Client: The target is a cupin domain-containing protein from Aurantimonadaceae: MKASLSDVLARLLKPSPDSEPADGAEAFAHGSMSLRGCLPKAGHPQTLDQDAIYLVATGHCELMQADDTTALKAGDAVFVRAGAEHRFETTSEDFSAWLVLWGPAGGEAPALPPSVFAAIDA

The starting nanobody, numbered sequentially along its chain, is: QVQLVESGGGLVQAGGSLRLSCAASGRLSKGSLVGWFRQAPGKEREIVGAILGIADATYYADSVRGRVTISRDYAQNTVYLQMNSLKPEDTAVYYCAAQVERRLYLSVAPGEFDYWGQGTQVTVSS

Modelled complex:
Amino acid sequence: MKASLSDVLARLLKPSPDSEPADGAEAFAHGSMSLRGCLPKAGHPQTLDQDAIYLVATGHCELMQADDTTALKAGDAVFVRAGAEHRFETTSEDFSAWLVLWGPAGGEAPALPPSVFAAIDA
Amino acid sequence: QVQLVESGGGLVQAGGSLRLSCAASGRLSKGSLVGWFRQAPGKEREIVGAILGIADATYYADSVRGRVTISRDYAQNTVYLQMNSLKPEDTAVYYCAAQVERRLYLSVAPGEFDYWGQGTQVTVSS
Repeated sequence: MKASLSDVLARLLKPSPDSEPADGAEAFAHGSMSLRGCLPKAGHPQTLDQDAIYLVATGHCELMQADDTTALKAGDAVFVRAGAEHRFETTSEDFSAWLVLWGPAGGEAPALPPSVFAAIDA
Repeated sequence: QVQLVESGGGLVQAGGSLRLSCAASGRLSKGSLVGWFRQAPGKEREIVGAILGIADATYYADSVRGRVTISRDYAQNTVYLQMNSLKPEDTAVYYCAAQVERRLYLSVAPGEFDYWGQGTQVTVSS
């Protein structure tokens, strides 16, 4: 199964201006995983319900996460934890990305320490 | 402060092809949306197709899908509309339009375009 970014982004070009604002469209999904093409807007804080990876396809940006700022350019990838607030800053006019989401809502649980498994072992 | 000039219109027989050009003078952003519209006599202006400077994503109206291709030459600041398998129903004045700044939402409605060319006549004879 293949998706081209141009085809996915073309779905954002709607004939009616009363459509909801959209900064992305789903290319395909399998199980909990989905792939989206995105045109993120700078300056808009957002969160995602699942763990995610942005893969920068065109242009460049800065991504702000928990006071850290990361410069990204085409070919770079960045992980964003489910529920973590993030914001794109300083995006180039041609900035676009793939977004891969996967896993349960709220994200993967951290590995439990061995002592916490006492109830399971019973 | 973008000027758009269409060219390449003319008379063509049904089944023929034409390539329209839209030359821009002035600044278009890399993420600009450029659209081709047409207006037949007694009809409203309608979208033919559009190209977004990001990933060259393209939209085509259902009435022309499969028969037209939009492409952009960034070095010459020109957008092309290749039309094939032309029908008498394609007879219209064809307009180039541009959205200079990307909006919060993306739409090909005429109101989303800030700059318009003067138009070029395409006439398809049966």

Consultant: All structures and binding outcomes here are computed predictions, and none comes from an assay.

Client: The first trial changes serine 29 to proline and lysine 30 to arginine in CDR1, where they touch the target's Glu93 and Asp94 respectively. True or false: variant and starting design are predicted to bind about equally?

Consultant: False; the variant is predicted to bind better and becomes the parent. Pro29 still meets Glu93, while Arg30 hydrogen-bonds to it through the backbone and forms a salt bridge with Asp94. Loop stiffening and charge pairing may both contribute.

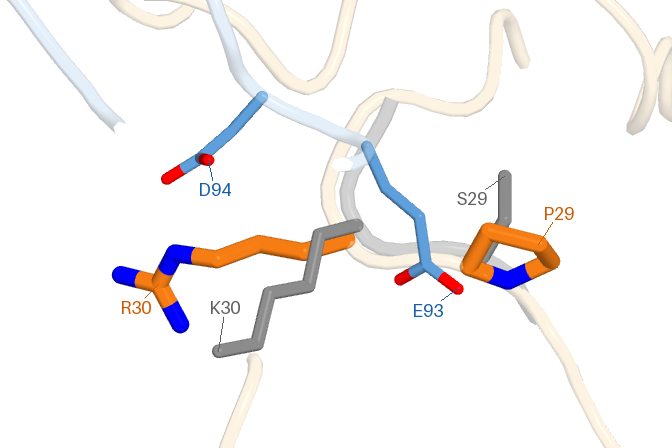
Serine 29 to proline and lysine 30 to arginine by the target's Glu93 and Asp94, with old side chains gray, new ones orange and target residues blue. The close-ups each come from a single predicted structure, whose polar contacts are dashed; a bond that most other predictions lack is treated as absent in the text.

Client: Next come arginine 103 to proline and alanine 109 to serine in CDR3. Arg103 grazes the target's Lys41, and Ala109 its Lys14 and Pro15. Does this variant outperform the parent?

Consultant: No; predicted binding is on par, so the parent stays. Pro103 makes no lasting contact and Ser109 only skims the target, suggesting neither side chain contributes much directly.

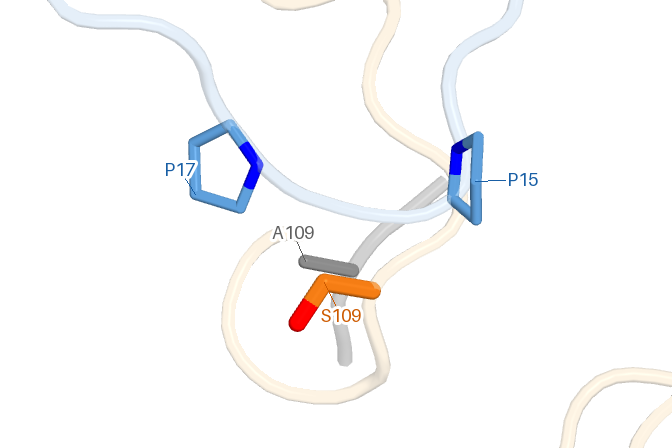
Alanine 109 to serine, with the target's Pro15 and Pro17.

Client: Tyr59 in CDR2 rests on the target's Leu13 and Pro15. Does tyrosine 59 to leucine make a better or a worse binder?

Consultant: Neither; it is predicted to be comparable and is not kept. Leu59 loses Pro15 but retains Leu13, perhaps the more useful nonpolar contact.

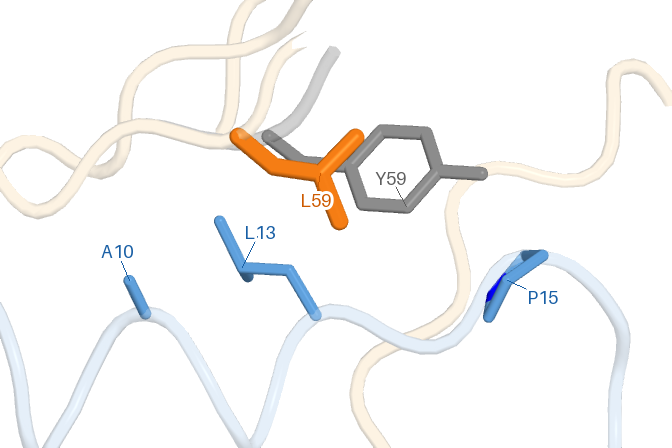
Tyrosine 59 to leucine, with the target's Ala10, Leu13 and Pro15.

Client: Leu106 in CDR3 lies against the target's Leu12 and Leu13. Would ordering leucine 106 to histidine give me a better binder?

Consultant: No, an equivalent one by prediction, so the parent stands. His106 touches the target's Leu39 instead, possibly trading one contact for another of similar value.

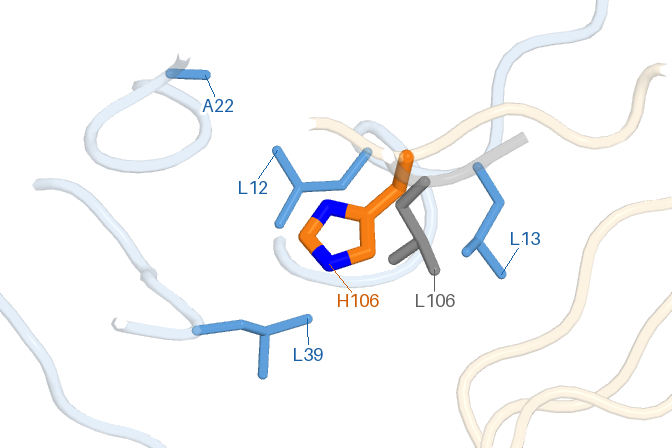
Leucine 106 to histidine, with the target's Leu12, Leu13, Ala22 and Leu39.

Client: Now isoleucine 54 to glutamine, in CDR2, and alanine 109 to phenylalanine. Ile54 contacts the target's Leu9, Leu39 and Asp94; Ala109 is peripheral. I claim this binds about as well as the parent. True or false?

Consultant: False; it is predicted to bind worse and is dropped. Gln54 leaves Leu9, adding the target's Ser96 and a hydrogen bond to the Glu93 backbone, while Phe109 reaches its Ser16 and Pro17. A polar amide may suit the leucine-lined site poorly, but either substitution could be responsible.

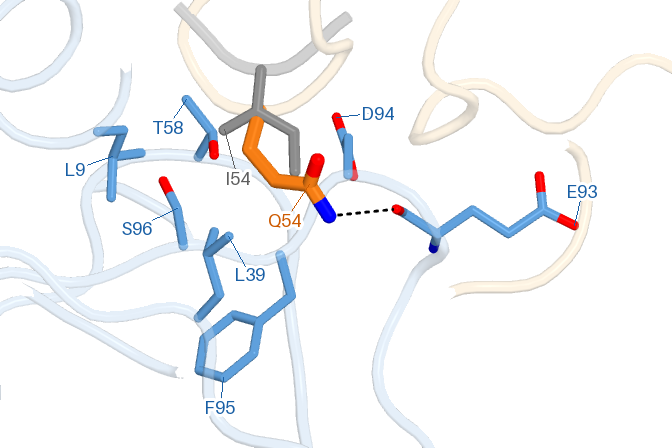
Isoleucine 54 to glutamine, with target residues including Leu9, Leu39, Glu93 and Asp94.

Client: Take leucine 104 to arginine with alanine 109 to threonine. In CDR3, Leu104 touches the target's Pro21, and Ala109 brushes its Lys14 and Pro15. Is it correct that this outperforms the parent?

Consultant: Correct, as predicted, and it becomes the parent. Arg104 keeps Pro21 and bonds backbone to backbone with the target's Ala22, while Thr109 meets its Ser16. The binder's Leu106 gains a backbone bond with Lys14. CDR3 may sit more snugly, though neither substitution can be credited alone.

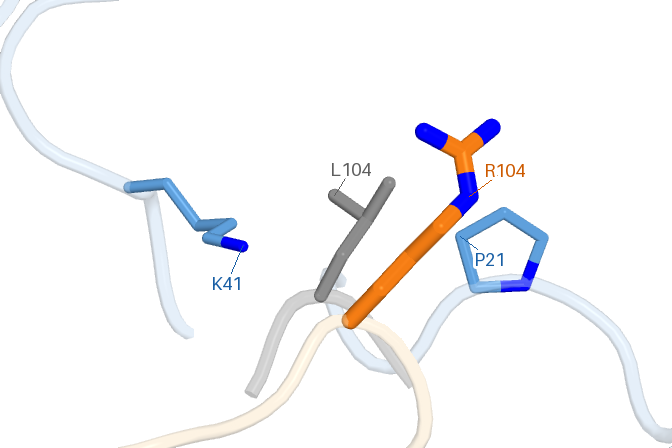
Leucine 104 to arginine, with the target's Pro21 and Lys41.

Client: Pro29 sits against the target's Glu93. Is proline 29 to tyrosine for better or for worse?

Consultant: Much worse, in the prediction, so proline stays. Tyr29 still touches Glu93, but CDR3 loses contacts with the target's Leu12, Lys14 and Pro21. A bulky residue lacking proline's rigidity may shift the whole binder.

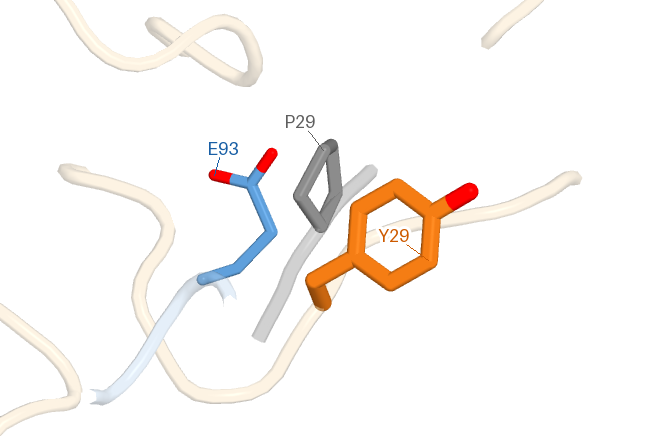
Proline 29 to tyrosine, with the target's Glu93.

Client: Leu106 now touches the target's Leu12, Leu13 and Ala22, and bonds to its Lys14 backbone. Would ordering leucine 106 to tyrosine get me a better binder?

Consultant: Yes, a better predicted binder, and the new parent. Tyr106 keeps Leu13 and makes backbone-to-backbone hydrogen bonds with both Leu12 and Lys14. The binder's Arg102 also gains a bond to the target's Phe95 backbone, although Arg30 loses its salt bridge. The large ring may position CDR3 for backbone pairing.

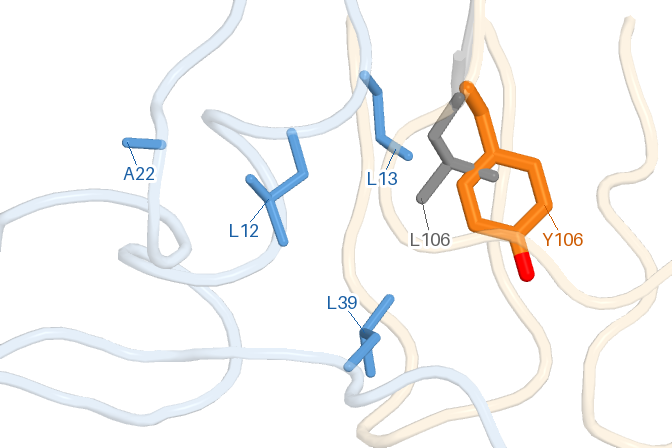
Leucine 106 to tyrosine, with the target's Leu12, Leu13, Ala22 and Leu39.

Client: Ile54 here contacts the target's Leu39 and Asp94. True or false: isoleucine 54 to tyrosine leaves binding about equal?

Consultant: False; predicted binding is far worse, and isoleucine stays. Tyr54 retains only Asp94, and the binder's Arg30 and Arg102 lose packing too. The site probably prefers a compact nonpolar side chain.

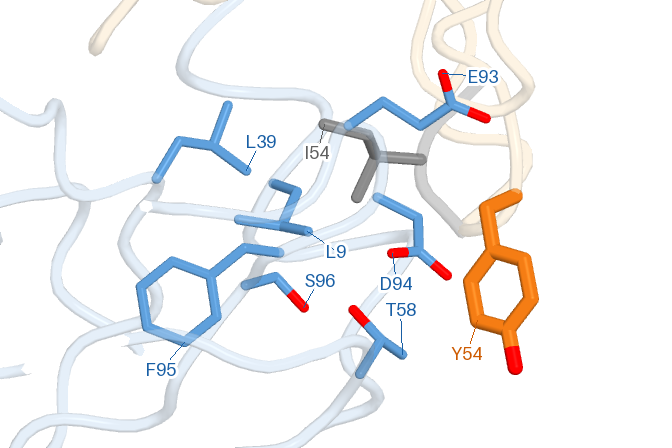
Isoleucine 54 to tyrosine, with target residues including Leu9, Leu39 and Asp94.

Client: Consider proline 29 to serine with tyrosine 106 to leucine. Pro29 touches the target's Glu93, and Tyr106 its Leu12 to Lys14 stretch. Does the pair outperform the parent?

Consultant: No; it is predicted to fall far short and is discarded. Ser29 hydrogen-bonds to Glu93, but the binder's Arg30 loses that residue. Leu106 packs against Leu12, Leu13 and Ala22 without the Leu12 backbone bond. Both loops may be less well held.

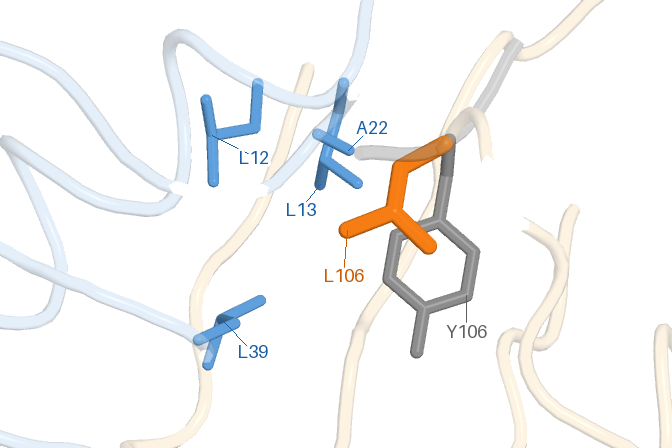
Tyrosine 106 to leucine, with the target's Leu12, Leu13, Ala22 and Leu39.

Client: What about tyrosine 106 to lysine with valine 108 to isoleucine? Both old residues touch the target's Leu13 and bond to its Lys14 backbone; Val108 also covers Pro15. Better or worse?

Consultant: Far worse by prediction, so the parent remains. Lys106 moves to the target's Ser16, Ser19 and Pro21, and Ile108 keeps only Leu13. The lost backbone pairing is a likely cause, whichever substitution disrupts it.

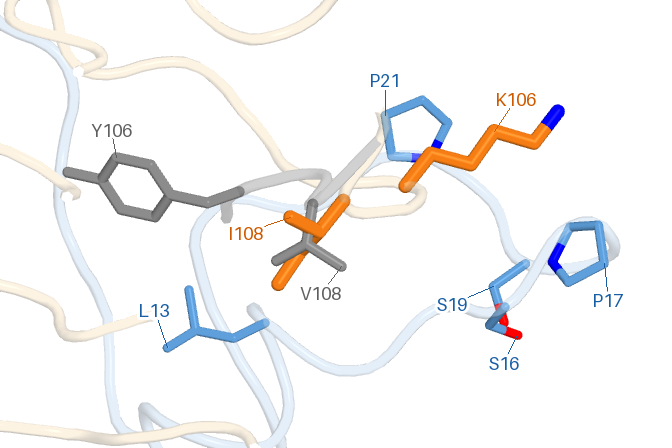
Tyrosine 106 to lysine and valine 108 to isoleucine, with the old binder laid onto the new pose by the target's Leu13, Ser16, Pro17, Ser19 and Pro21.

Client: Ser107 and Thr109 in CDR3 only skim the target around Pro15. Would ordering serine 107 to asparagine with threonine 109 to serine improve my binder?

Consultant: No, expect an equivalent binder; neither is kept. Asn107 remains peripheral, and Ser109 hydrogen-bonds to the Pro15 backbone. An exposed bond like that probably gains little over bonding to water.

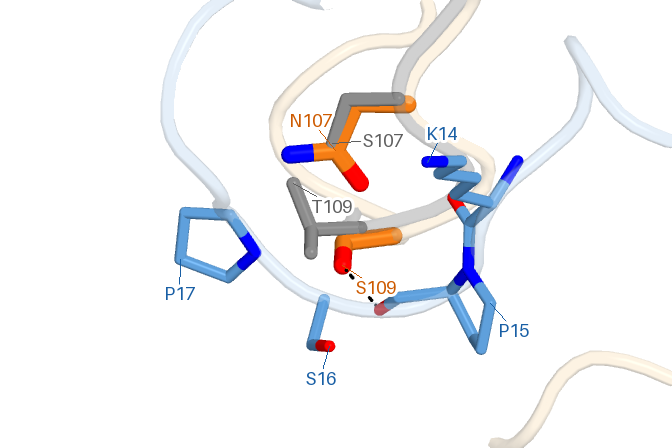
Serine 107 to asparagine and threonine 109 to serine, with the target's Lys14 through Pro17.

Client: Next are arginine 30 to lysine and leucine 33 to tyrosine in CDR1. Arg30 contacts the target's Glu93 and Asp94, and Leu33 its Leu13. True or false: binding is about equal?

Consultant: True, as modelled, and the parent stays. Lys30 keeps the backbone bond to Glu93 and forms a salt bridge with Asp94, while Tyr33 still meets Leu13. Each seems to fill its predecessor's role.

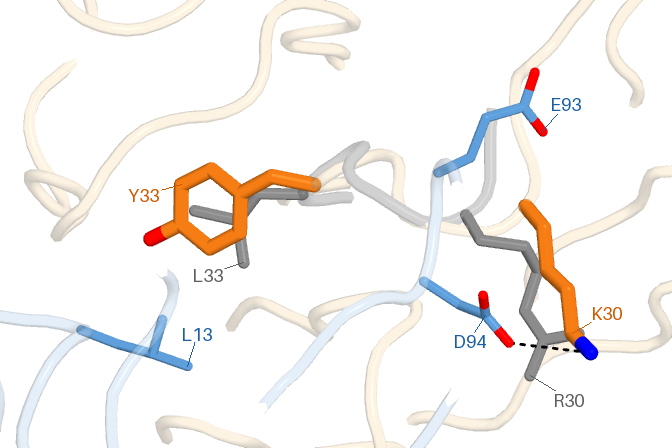
Arginine 30 to lysine and leucine 33 to tyrosine, with the target's Leu13, Glu93 and Asp94.

Client: Now tyrosine 106 to leucine with threonine 109 to serine. Tyr106 bonds to the target's Leu12 and Lys14, while Thr109 grazes its Pro15. Is it correct that this beats the parent?

Consultant: Incorrect; it is predicted to underperform and is set aside. Leu106 makes nonpolar contacts but neither backbone bond, and Ser109 hardly engages. Since Ser109 appeared in two neutral trials, losing tyrosine is the likelier cause.

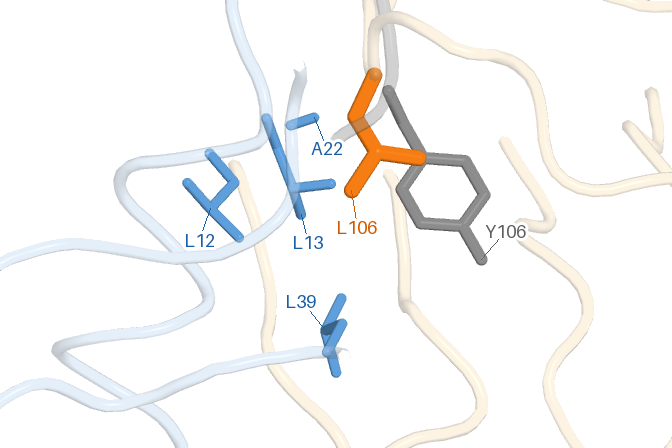
Tyrosine 106 to leucine, with the target's Leu12, Leu13, Ala22 and Leu39.

Client: Try alanine 50 to isoleucine, in CDR2, with arginine 102 to alanine, in CDR3. Ala50 brushes the target's Leu13; Arg102 lies against its Leu39 and Phe95 and bonds to the Pro40 and Phe95 backbones. Better or worse?

Consultant: A far worse predicted binder, so neither carries forward. Ile50 remains marginal, and Ala102 has no stable contact. Losing arginine's reach and hydrogen bonds probably explains it, though Ile50 may contribute.

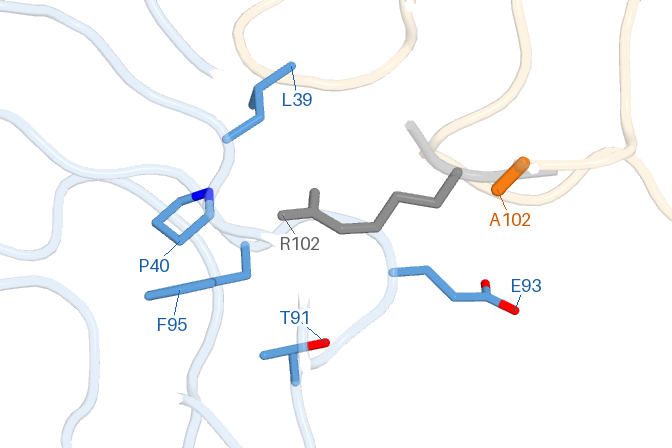
Arginine 102 to alanine, with target residues including Leu39, Pro40 and Phe95.

Client: Arg27 in CDR1 forms a salt bridge with the target's Glu93. Would ordering arginine 27 to histidine give me something better?

Consultant: No, something predicted to be equivalent, so arginine stays. His27 hydrogen-bonds to Glu93, suggesting a polar partner suffices without a full charge.

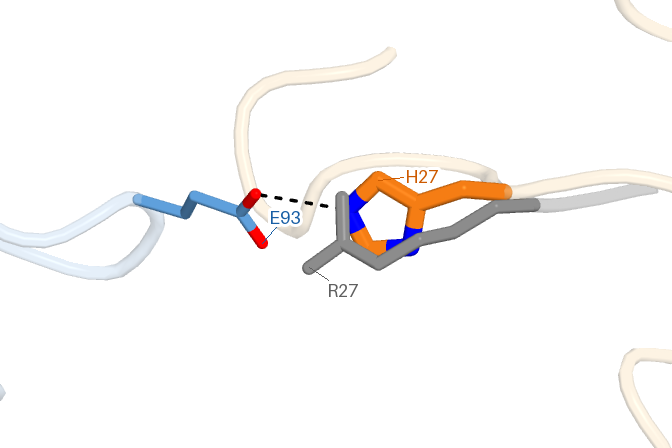
Arginine 27 to histidine, with the target's Glu93.

Client: Arg103 in CDR3 only grazes the target's Leu39. True or false: arginine 103 to phenylalanine binds about as well as the parent?

Consultant: False; it is predicted to bind far worse and is rejected. Phe103 makes no lasting contact, and neighboring Arg102 loses the target's Leu39 and Pro40. Proline was tolerated here in an earlier pair, so the ring may disturb the loop; the position's own contacts don't explain the drop.

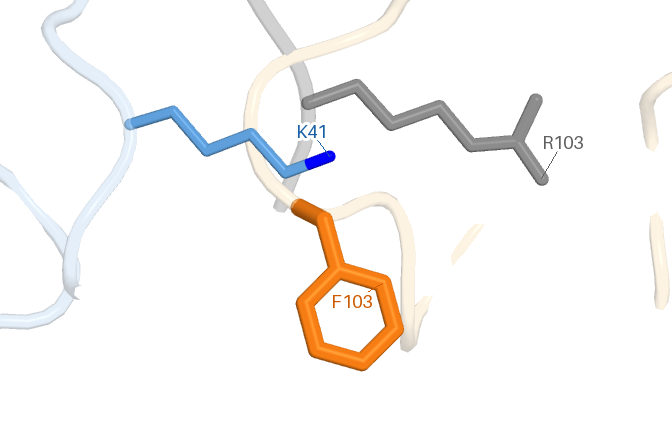
Arginine 103 to phenylalanine, with the target's Lys41.

Client: Which design is best overall?

Consultant: The parent carrying Pro29, Arg30, Arg104, Tyr106 and Thr109. Its modelled interface is confident, and it is predicted to bind far better than the start: QVQLVESGGGLVQAGGSLRLSCAASGRLPRGSLVGWFRQAPGKEREIVGAILGIADATYYADSVRGRVTISRDYAQNTVYLQMNSLKPEDTAVYYCAAQVERRRYYSVTPGEFDYWGQGTQVTVSS

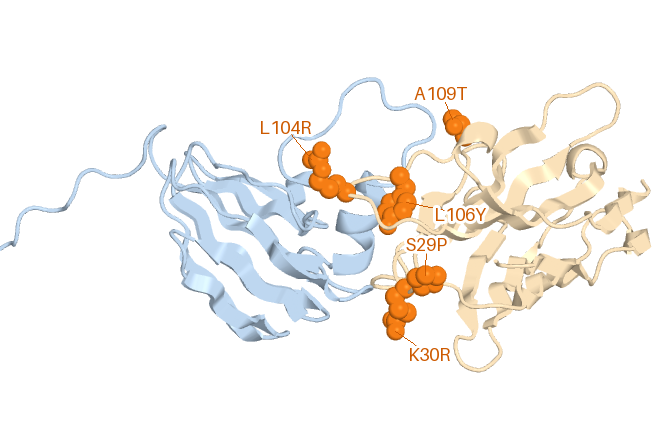
The final complex, with the target pale blue, the binder pale orange and side chains that differ from the start as orange spheres.

Client: What does this target want from a binder?

Consultant: The predictions favor backbone pairing with the target's Leu12 and Lys14, supported by the binder's Tyr106 and Val108, with nonpolar cover for Leu13 from positions 33 and 59. Around the target's Leu39 and Phe95, they favor a compact hydrophobic residue at binder position 54 and arginine at 102. Facing Glu93 and Asp94, they favor proline at 29, a positive side chain at 30 and a hydrogen-bond donor at 27. Arg104 and Thr109 are favored as a pair, though 107 and 109 appear to accept other small polar residues. They argue against tyrosine at 29 or 54, phenylalanine at 103, and changes that pull CDR3 away from the target's backbone.